Interviewer: The target is a MerR family transcriptional regulator from Ideonella, possibly just one domain of it: MSRHITTFEAWLSLDEFCRVGALSPDWVRSRLSTGLLQAVAGEAAECFDAAMLQRACRMAALERDFDAVPELAALVADLETEISRLRARLQHLGWEDASETDAQ

The starting antibody Fv, numbered sequentially along each chain, is: VH: QVQLVQSGAEVKETGESLNISCKVSGNSSTNYFISWVRQMPGNGLEWMGRISSDGSVINYRPSFQGHVTISADKSTSTAYLQWRSLKASDTAMYYCARPEGESVDGYGDGGALDIWGQGTMVTVSS VL: EIVMTQSPLTLPVTPGAPASISCRSSQSLQFSEGVYMLDWYLQKPGQSPQLLIYLASFRASGVPDRFSGSGSGTDFTLKISRVEAEDVGVYYCMQRLKGYDFGQGTRLEIK

Backbone model:
């Protein structure tokens, strides 16, 4: 079924993804082949959304800075994303994370 | 090299139908999007819509939805722009364009319109 | 739909002088921190458009380094450090954060 909207979500090509994320194409392709990174669903080409850019950049940093194995880097990146999501949801409901408030 | 080759110029009368084409040639191996861009005489570029090469995803600018039909044939690597009944205001140059498609060379199919067809001039006399 | 507004609409330039073209969007073009979905195209007389700059600041393959792009949020600029005769044509910005929308174009002319 065709979509009937003028707007569609932006995404990056592999080259753009690597340039803006300061990522090696080989590293990205390796993580695609193991399923730790994913291209945009339903696209035959290697295209990436903003969430995947954030995930890839965080994974690469964890691998570099903490010598984390790729699977651990992916898990940590996912847990951080979920924590951010839950904190945003609490703030939307009028609740605040006590640690976030105290730290300021 | 991937190229977009458009069908030839058309001279039509108001009320006639028209189908113009954009064929992808060269080393294109994956699913991609083809955009159609209109340029009315003396005016700027106007994005009309896009379609995935297998036809499964179509996006129209609202001002064009219902006025033109965009379609694709994956087996011939060809995208189409169609009118059921031309108006004089349809006189324009029509371009197809797509992002670079060679992922093996470090570029995927997302992003900027870096490959453009040569254009198809459509002239509609009233 | 994001409205893209360019200025100036016509830009006469002496050969060898710098040129600057402005593009403003009705909404932020931010994809992620530091990444803006804004491209620049040149249409030379009688030719199809060609990509010059993508993601606000990256030069496309084969584009001379006298072309540079900058900006963030809603305000973007294309600069040509020294205009040459071959740079004549119409310059368009295009947003690709939500659909595709072109600016109205800036005609660069040699005076």
């Amino acid at each position: 079924m065709s979509r009937h909207i003028t707007t569609f979500e932006a995404w990056l090509s592999l080259d753009e993804f690597c340039r803006v994320g300061a990522l090696s194409p080989d590293w990205v392709r390796s993580r695609l082949s193991t399923g730790l990174l994913q291209a945009v669903a339903g696209e035959a080409a290697e295209c990436f959304d903003a969430a995947m850019l954030q995930r890839a950049c965080r994974m690469a940093a964890l691998e570099r800075d903490f010598d984390a194995v790729p699977e651990l880097a992916a898990l940590v990146a996912d847990l951080e994303t979920e924590i951010s999501r839950l904190r945003a949801r609490l703030q939307h409901l009028g609740w605040e994370d006590a640690s976030e408030t105290d730290a300021q | 090299q991937v190229q977009l080759v458009q069908s030839g110029a058309e001279v039509k009368e108001t009320g006639e139908s028209l189908n113009i084409s954009c064929k992808v040639s060269g080393n294109s191996s994956t699913n991609y999007f083809i955009s159609w861009v209109r340029q009315m005489p003396g005016n700027g570029l106007e994005w009309m819509g896009r379609i995935s090469s297998d036809g499964s995803v179509i996006n129209y600018r609202p001002s064009f939805q219902g006025h033109v039909t965009i379609s694709a044939d994956k087996s011939t690597s060809t995208a189409y722009l169609q009118w059921r009944s031309l108006k004089a205001s349809d006189t324009a140059m029509y371009y197809c364009a797509r992002p670079e498609g060679e992922s093996v060379d470090g570029y995927g199919d997302g992003g900027a319109l870096d490959i453009w067809g040569q254009g198809t001039m459509v002239t509609v006399s009233s | 739909e994001i409205v893209m507004t360019q200025s100036p609409l016509t830009l006469p330039v002496t050969p060898g002088a710098p040129a600057s073209i402005s593009c403003r969007s009705s909404q932020s073009l931010q994809f992620s921190e530091g990444v803006y979905m804004l491209d620049w195209y040149l249409q030379k007389p009688g030719q199809s458009p060609q990509l010059l700059i993508y993601l606000a600041s990256f030069r496309a393959s084969g584009v001379p380094d006298r072309f540079s792009g900058s900006g963030s949020g809603t305000d973007f600029t294309l600069k040509i450090s020294r205009v040459e005769a071959e740079d004549v044509g119409v310059y368009y910005c295009m947003q690709r954060l939500k659909g595709y929308d072109f600016g109205q174009g800036t005609r660069l002319e040699i005076k």

Designer: All structures and binding outcomes here are computed predictions, with nothing measured in an assay.

Interviewer: The first design combines heavy-chain G110V with light-chain F31N+Y100L. How does it fare?

Designer: It is computed to be strongly unfavorable, so the start remains the running best. Originally, light-chain Phe31 rests against target Ala10, Leu12, Asp49 and Ala50, light-chain Tyr100 meets target Phe8, and heavy-chain Gly110 only grazes the surface. The variant has no reliable pose. Losing aromatic packing could matter, but no single edit can be blamed.

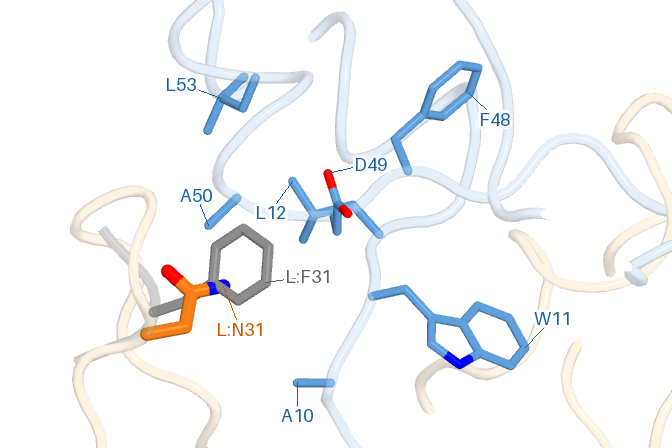
Light-chain F31N is overlaid on the earlier pose near target Ala10, Leu12, Asp49 and Ala50, with the old side chain gray, the new one orange and target residues blue. Only one of the repeated predictions is pictured each time, with dashes for its possible hydrogen bonds; the text counts only contacts that most of the models share.

Interviewer: What about light-chain R96N, in CDR-L3?

Designer: The calculation disfavors it. Arg96 forms a salt bridge with target Glu16, whereas the short, neutral asparagine merely brushes target Ala10. The pose shifts, and light-chain Tyr54 and Leu55 lose packing on target Glu16 and Leu12, respectively. The charge pair may help hold this region in place.

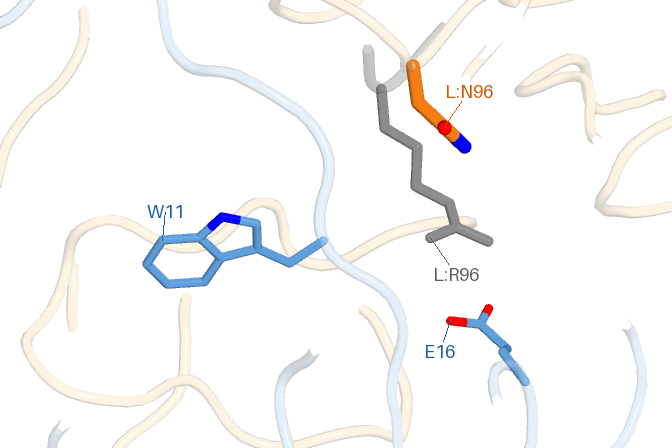
Light-chain R96N is shown with target Trp11 and Glu16.

Interviewer: And light-chain R96W?

Designer: This is also computed to be unfavorable. Tryptophan packs against target Ala10 but cannot form the salt bridge. Since both a small polar residue and a large aromatic one fall short, I infer that positive charge reaching target Glu16 is what counts. Arg96 stays.

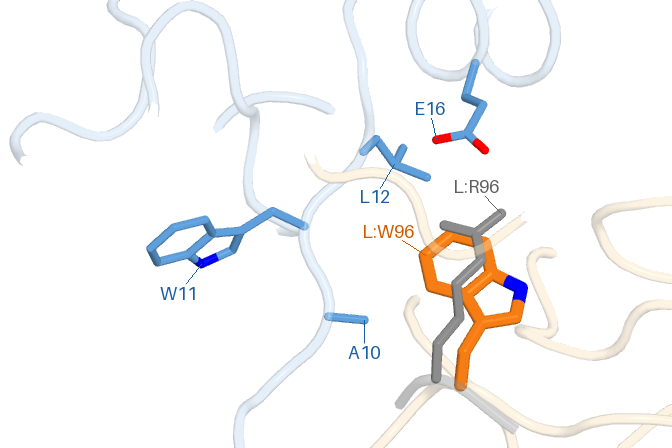
Light-chain R96W is shown with target Ala10, Trp11, Leu12 and Glu16.

Interviewer: What does heavy-chain D109T do in CDR-H3?

Designer: It is favored by the calculation and becomes the running best. Asp109 lightly touches target Trp11, Ala45 and Cys47, and threonine just skims Cys47, so the contacts don't explain the gain. Removing a negative charge near an acidic target surface is one possibility.

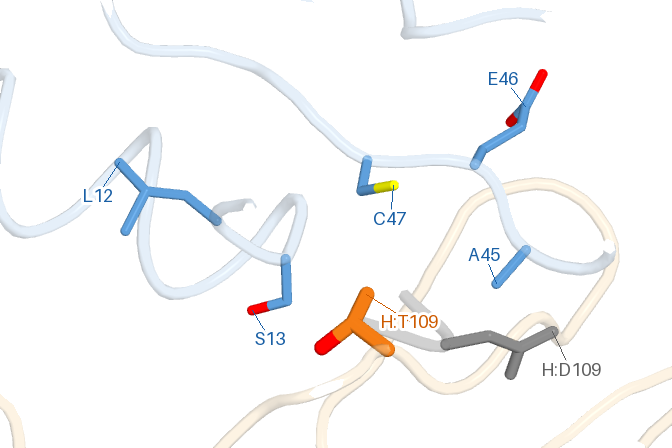
Heavy-chain D109T is shown with target Ser13, Ala45, Glu46 and Cys47.

Interviewer: How does light-chain Y54K, in the framework, compare with that?

Designer: It is computed to be unfavorable, and Tyr54 is kept. Tyrosine hydrogen-bonds to target Arg19, while lysine forms a salt bridge with target Asp15 instead. An exposed charge pair may not repay the lost hydrogen bond, especially with positive Arg19 nearby.

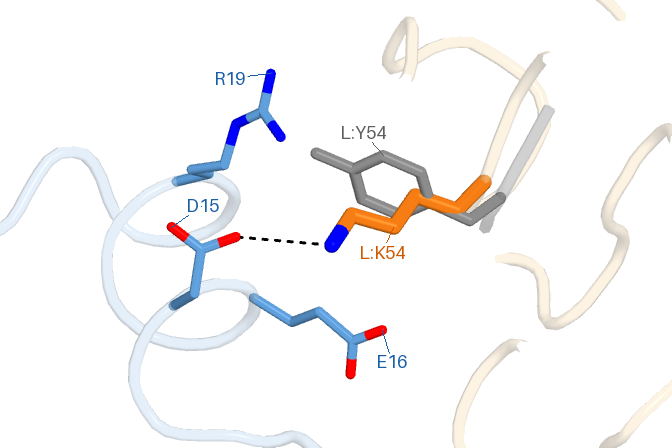
Light-chain Y54K is shown with target Asp15, Glu16 and Arg19.

Interviewer: What happens with heavy-chain E102Y+S103Y+G110V?

Designer: The calculation favors the combination, making it the running best. In CDR-H3, Glu102 sits close to the like-charged target Asp15, and Tyr102 keeps that contact without the charge. Ser103 hardly reaches target Leu14, but Tyr103 lies against target Leu14, Asp15 and Pro25. Gly110 has no stable contact, while Val110 nestles against target Trp11, Ser13 and Cys47.

Less repulsion and more buried surface are both plausible causes, though the credit cannot be divided. G110V is also in the first design, so it evidently fits at least some combinations.

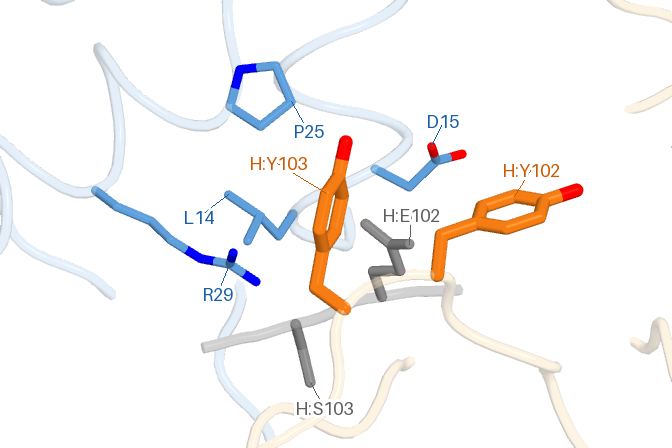
Heavy-chain E102Y+S103Y is shown near target Leu14, Asp15, Pro25 and Arg29, with the old binder overlaid on the new pose.

Interviewer: Suppose that position changes again, with heavy-chain Y102N?

Designer: That is computed to be about neutral, so Tyr102 stays. Asparagine gives up the packing on target Asp15. The pose shifts, and heavy-chain Thr109 gains contact with target Phe8 and a backbone hydrogen bond to target Trp11. The ring seems dispensable, perhaps because those contacts compensate, or because either residue avoids a negative charge here.

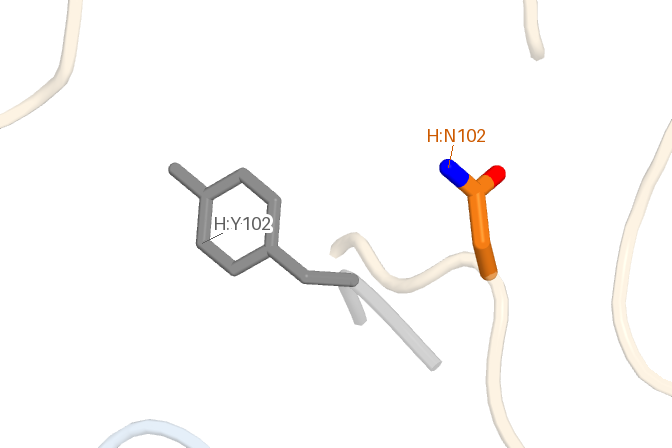
Heavy-chain Y102N is shown with the old binder overlaid on the new pose and no target residue close enough to draw.

Interviewer: What about heavy-chain I58Y, in CDR-H2?

Designer: The calculation is essentially indifferent, and the edit is not kept. Ile58 touches target His4. Tyrosine spreads across target Ser2, Arg3 and His4 and makes a backbone hydrogen bond with target Ile5, while heavy-chain Val104 picks up target Arg29. Extra contact with the target's N-terminal tail may be worth little if that tail is flexible.

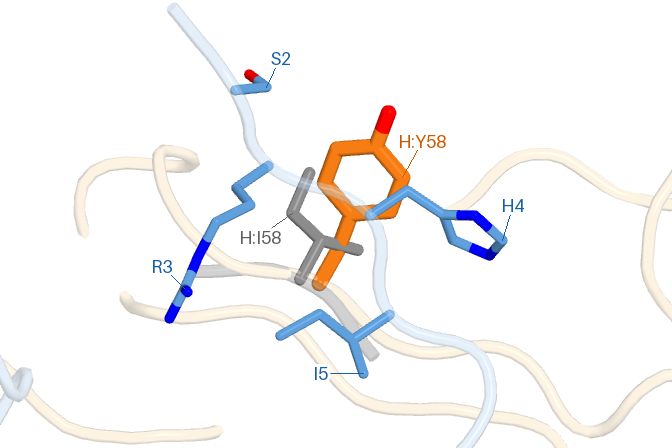
Heavy-chain I58Y is shown with target Ser2, Arg3, His4 and Ile5.

Interviewer: And heavy-chain I58L?

Designer: Again the computed result is about even, so Ile58 remains. Leucine keeps the contact with target His4 and adds the same backbone bond to target Ile5. The position appears to tolerate several sizeable side chains, which fits an interaction made partly through the backbone.

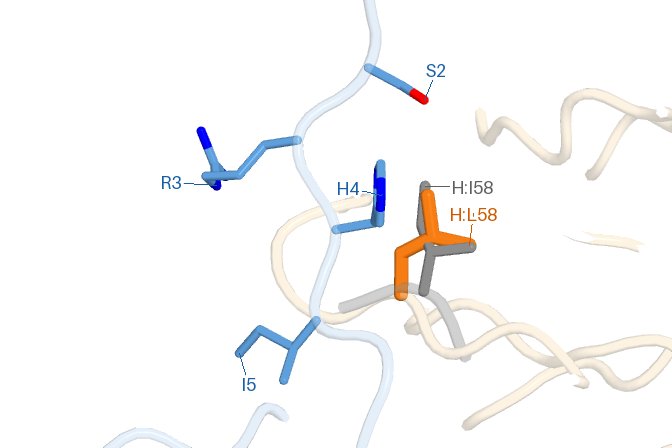
Heavy-chain I58L is shown with target Ser2, Arg3, His4 and Ile5.

Interviewer: How does light-chain L55T fare in CDR-L2?

Designer: It is strongly disfavored by the calculation and is dropped. Leu55 packs against target Leu12 and Glu16. Threonine hydrogen-bonds to Glu16 and touches target Val20, but no longer covers Leu12. Heavy-chain Asn31 also loses its contact with target Ala44. Hydrophobic cover over Leu12 is probably worth more than the added polar bond.

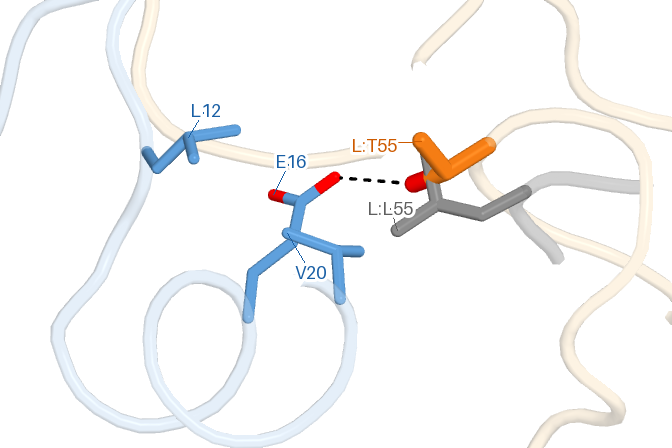
Light-chain L55T is shown with target Leu12, Glu16 and Val20.

Interviewer: What comes of light-chain Y100P, in CDR-L3?

Designer: It is computed to be favorable and joins the running best. Both residues pack against target Phe8, so the contact changes lie elsewhere. Heavy-chain Phe33 gains packing on target Trp11, heavy-chain Arg50 hydrogen-bonds to the backbone of target Glu9, and heavy-chain Ile58 pairs backbones with target His4. Heavy-chain Asn59 loses a bond to the backbone of target Ile5, and light-chain Met37 leaves target Ala10. Compact, rigid proline may let this target loop settle better against the heavy chain.

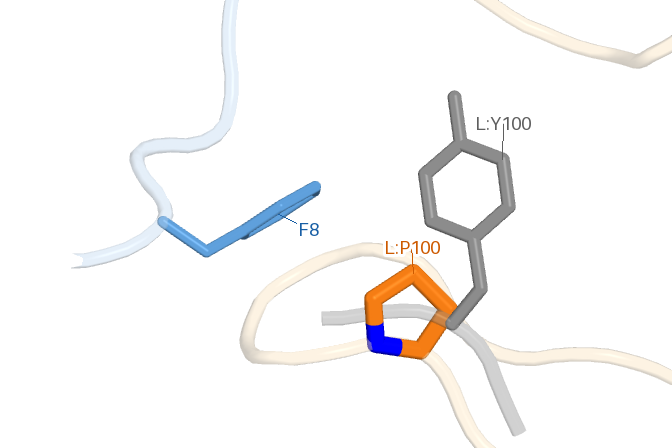
Light-chain Y100P is shown with target Phe8.

Interviewer: And heavy-chain F33W, in CDR-H1?

Designer: The calculation disfavors it, leaving Phe33 in place. Phenylalanine packs against target Trp11, but the larger ring finds no lasting contact. Light-chain Phe31 gains target Trp11 and heavy-chain Ile58 gains target Ser2, while heavy-chain Asn31, Ile58 and Val110 lose packing on target Ala44, Ile5 and Leu12, respectively. Tryptophan may be too bulky for this spot.

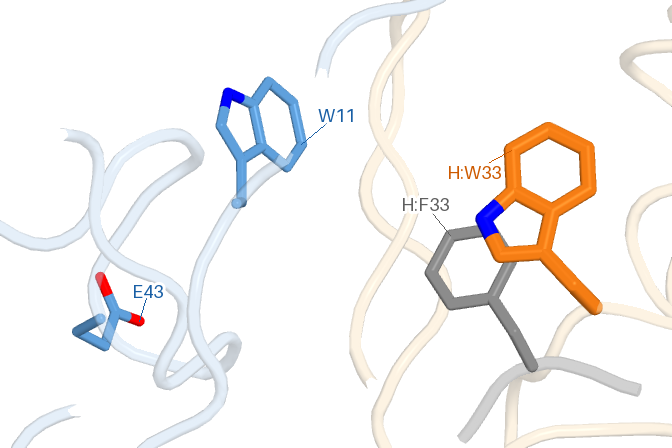
Heavy-chain F33W is shown with target Trp11 and Glu43.

Interviewer: What about heavy-chain S56D+V104A with light-chain F31Y?

Designer: Together they are computed to be roughly neutral, and none is carried forward. Heavy-chain Asp56, like serine, bonds to target His4 through the backbone. Heavy-chain Ala104 loses valine's contact with target Pro25. Light-chain Tyr31 preserves phenylalanine's packing and adds hydrogen bonds to the backbone of target Ala10 and Ala50. Gains and losses may cancel, or each may be small.

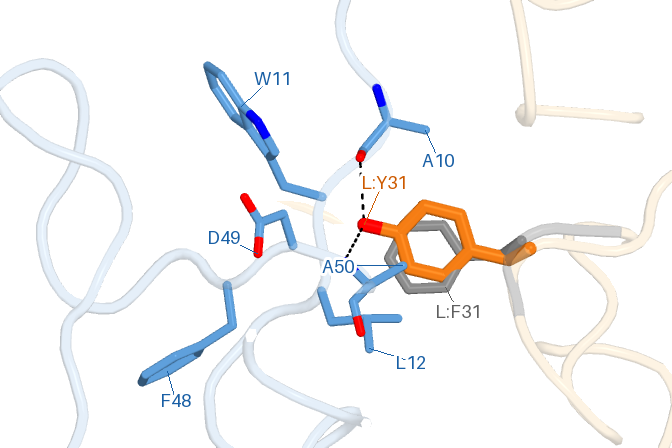
Light-chain F31Y is shown with target Ala10, Leu12, Asp49 and Ala50.

Interviewer: How does heavy-chain R50V+I58S with light-chain F58Q fare?

Designer: This set is computed to be strongly unfavorable, and the running best stands. Heavy-chain Val50 loses arginine's packing on target Phe8 and its bond to the backbone of target Glu9. Heavy-chain Ser58 gives up side-chain packing, and its backbone bonds move from target His4 and Thr6 to Arg3 and Ile5. Light-chain Gln58 only grazes target Arg19 and Val20, which phenylalanine covers.

The pose shifts, bringing some new contacts but separating heavy-chain Phe33 from target Trp11, among other losses. Stripping packing from several sites probably explains the result, though no edit is isolated.

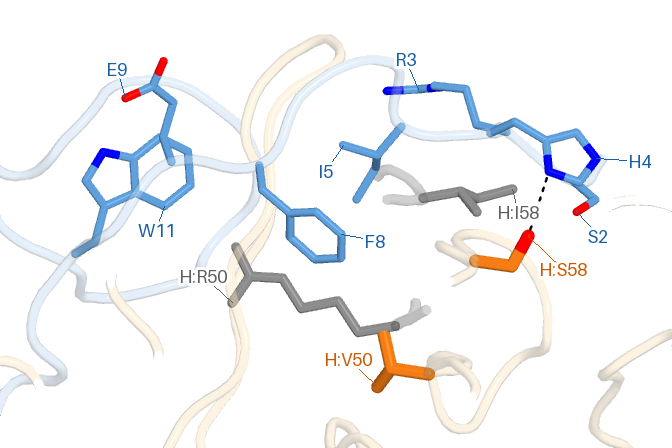
Heavy-chain R50V+I58S is shown with target Arg3, His4, Ile5, Phe8 and Glu9.

Interviewer: Which design is best overall?

Designer: The one carrying heavy-chain E102Y+S103Y+D109T+G110V and light-chain Y100P. The calculation strongly favors it over the start, and its predicted interface is confident.

Its sequence is: VH: QVQLVQSGAEVKETGESLNISCKVSGNSSTNYFISWVRQMPGNGLEWMGRISSDGSVINYRPSFQGHVTISADKSTSTAYLQWRSLKASDTAMYYCARPEGYYVDGYGTVGALDIWGQGTMVTVSS VL: EIVMTQSPLTLPVTPGAPASISCRSSQSLQFSEGVYMLDWYLQKPGQSPQLLIYLASFRASGVPDRFSGSGSGTDFTLKISRVEAEDVGVYYCMQRLKGPDFGQGTRLEIK

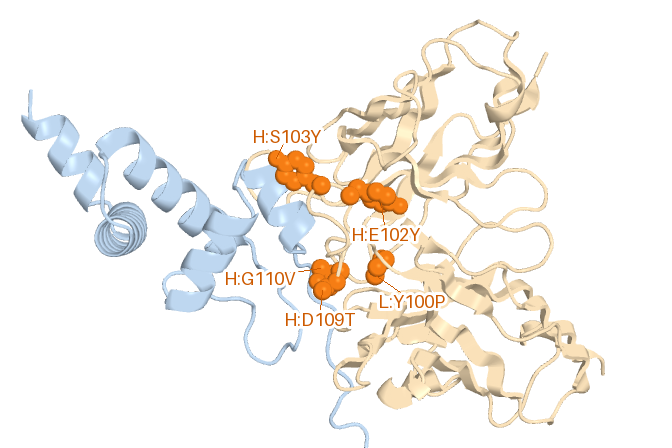
The whole final complex is shown with the target pale blue, the binder pale orange and the side chains that differ from the start as orange spheres.

Interviewer: What does this target want from a binder?

Designer: The predictions favor nonpolar packing along the target loop from Phe8 to Leu12. Light-chain Pro100 and heavy-chain Trp47, Arg50 and Asn59 surround target Phe8. Heavy-chain Phe33 and Val110 meet target Trp11, while light-chain Leu55 and an aromatic at light-chain position 31 cover target Leu12.

On the adjoining target helix, they favor positive light-chain Arg96 for Glu16 and light-chain Tyr54 for Arg19, with light-chain Phe58 lying over Arg19 and Val20. Uncharged residues at heavy-chain positions 102 and 109 appear to suit the acidic surface, and heavy-chain Tyr103 packs by target Asp15. Heavy-chain position 58 accepts isoleucine, leucine or tyrosine alongside the target's tail.

They argue against removing the salt bridge to target Glu16, enlarging heavy-chain Phe33 to tryptophan, shrinking several packing residues at once, or giving up light-chain Leu55 or Tyr54 for a new polar interaction.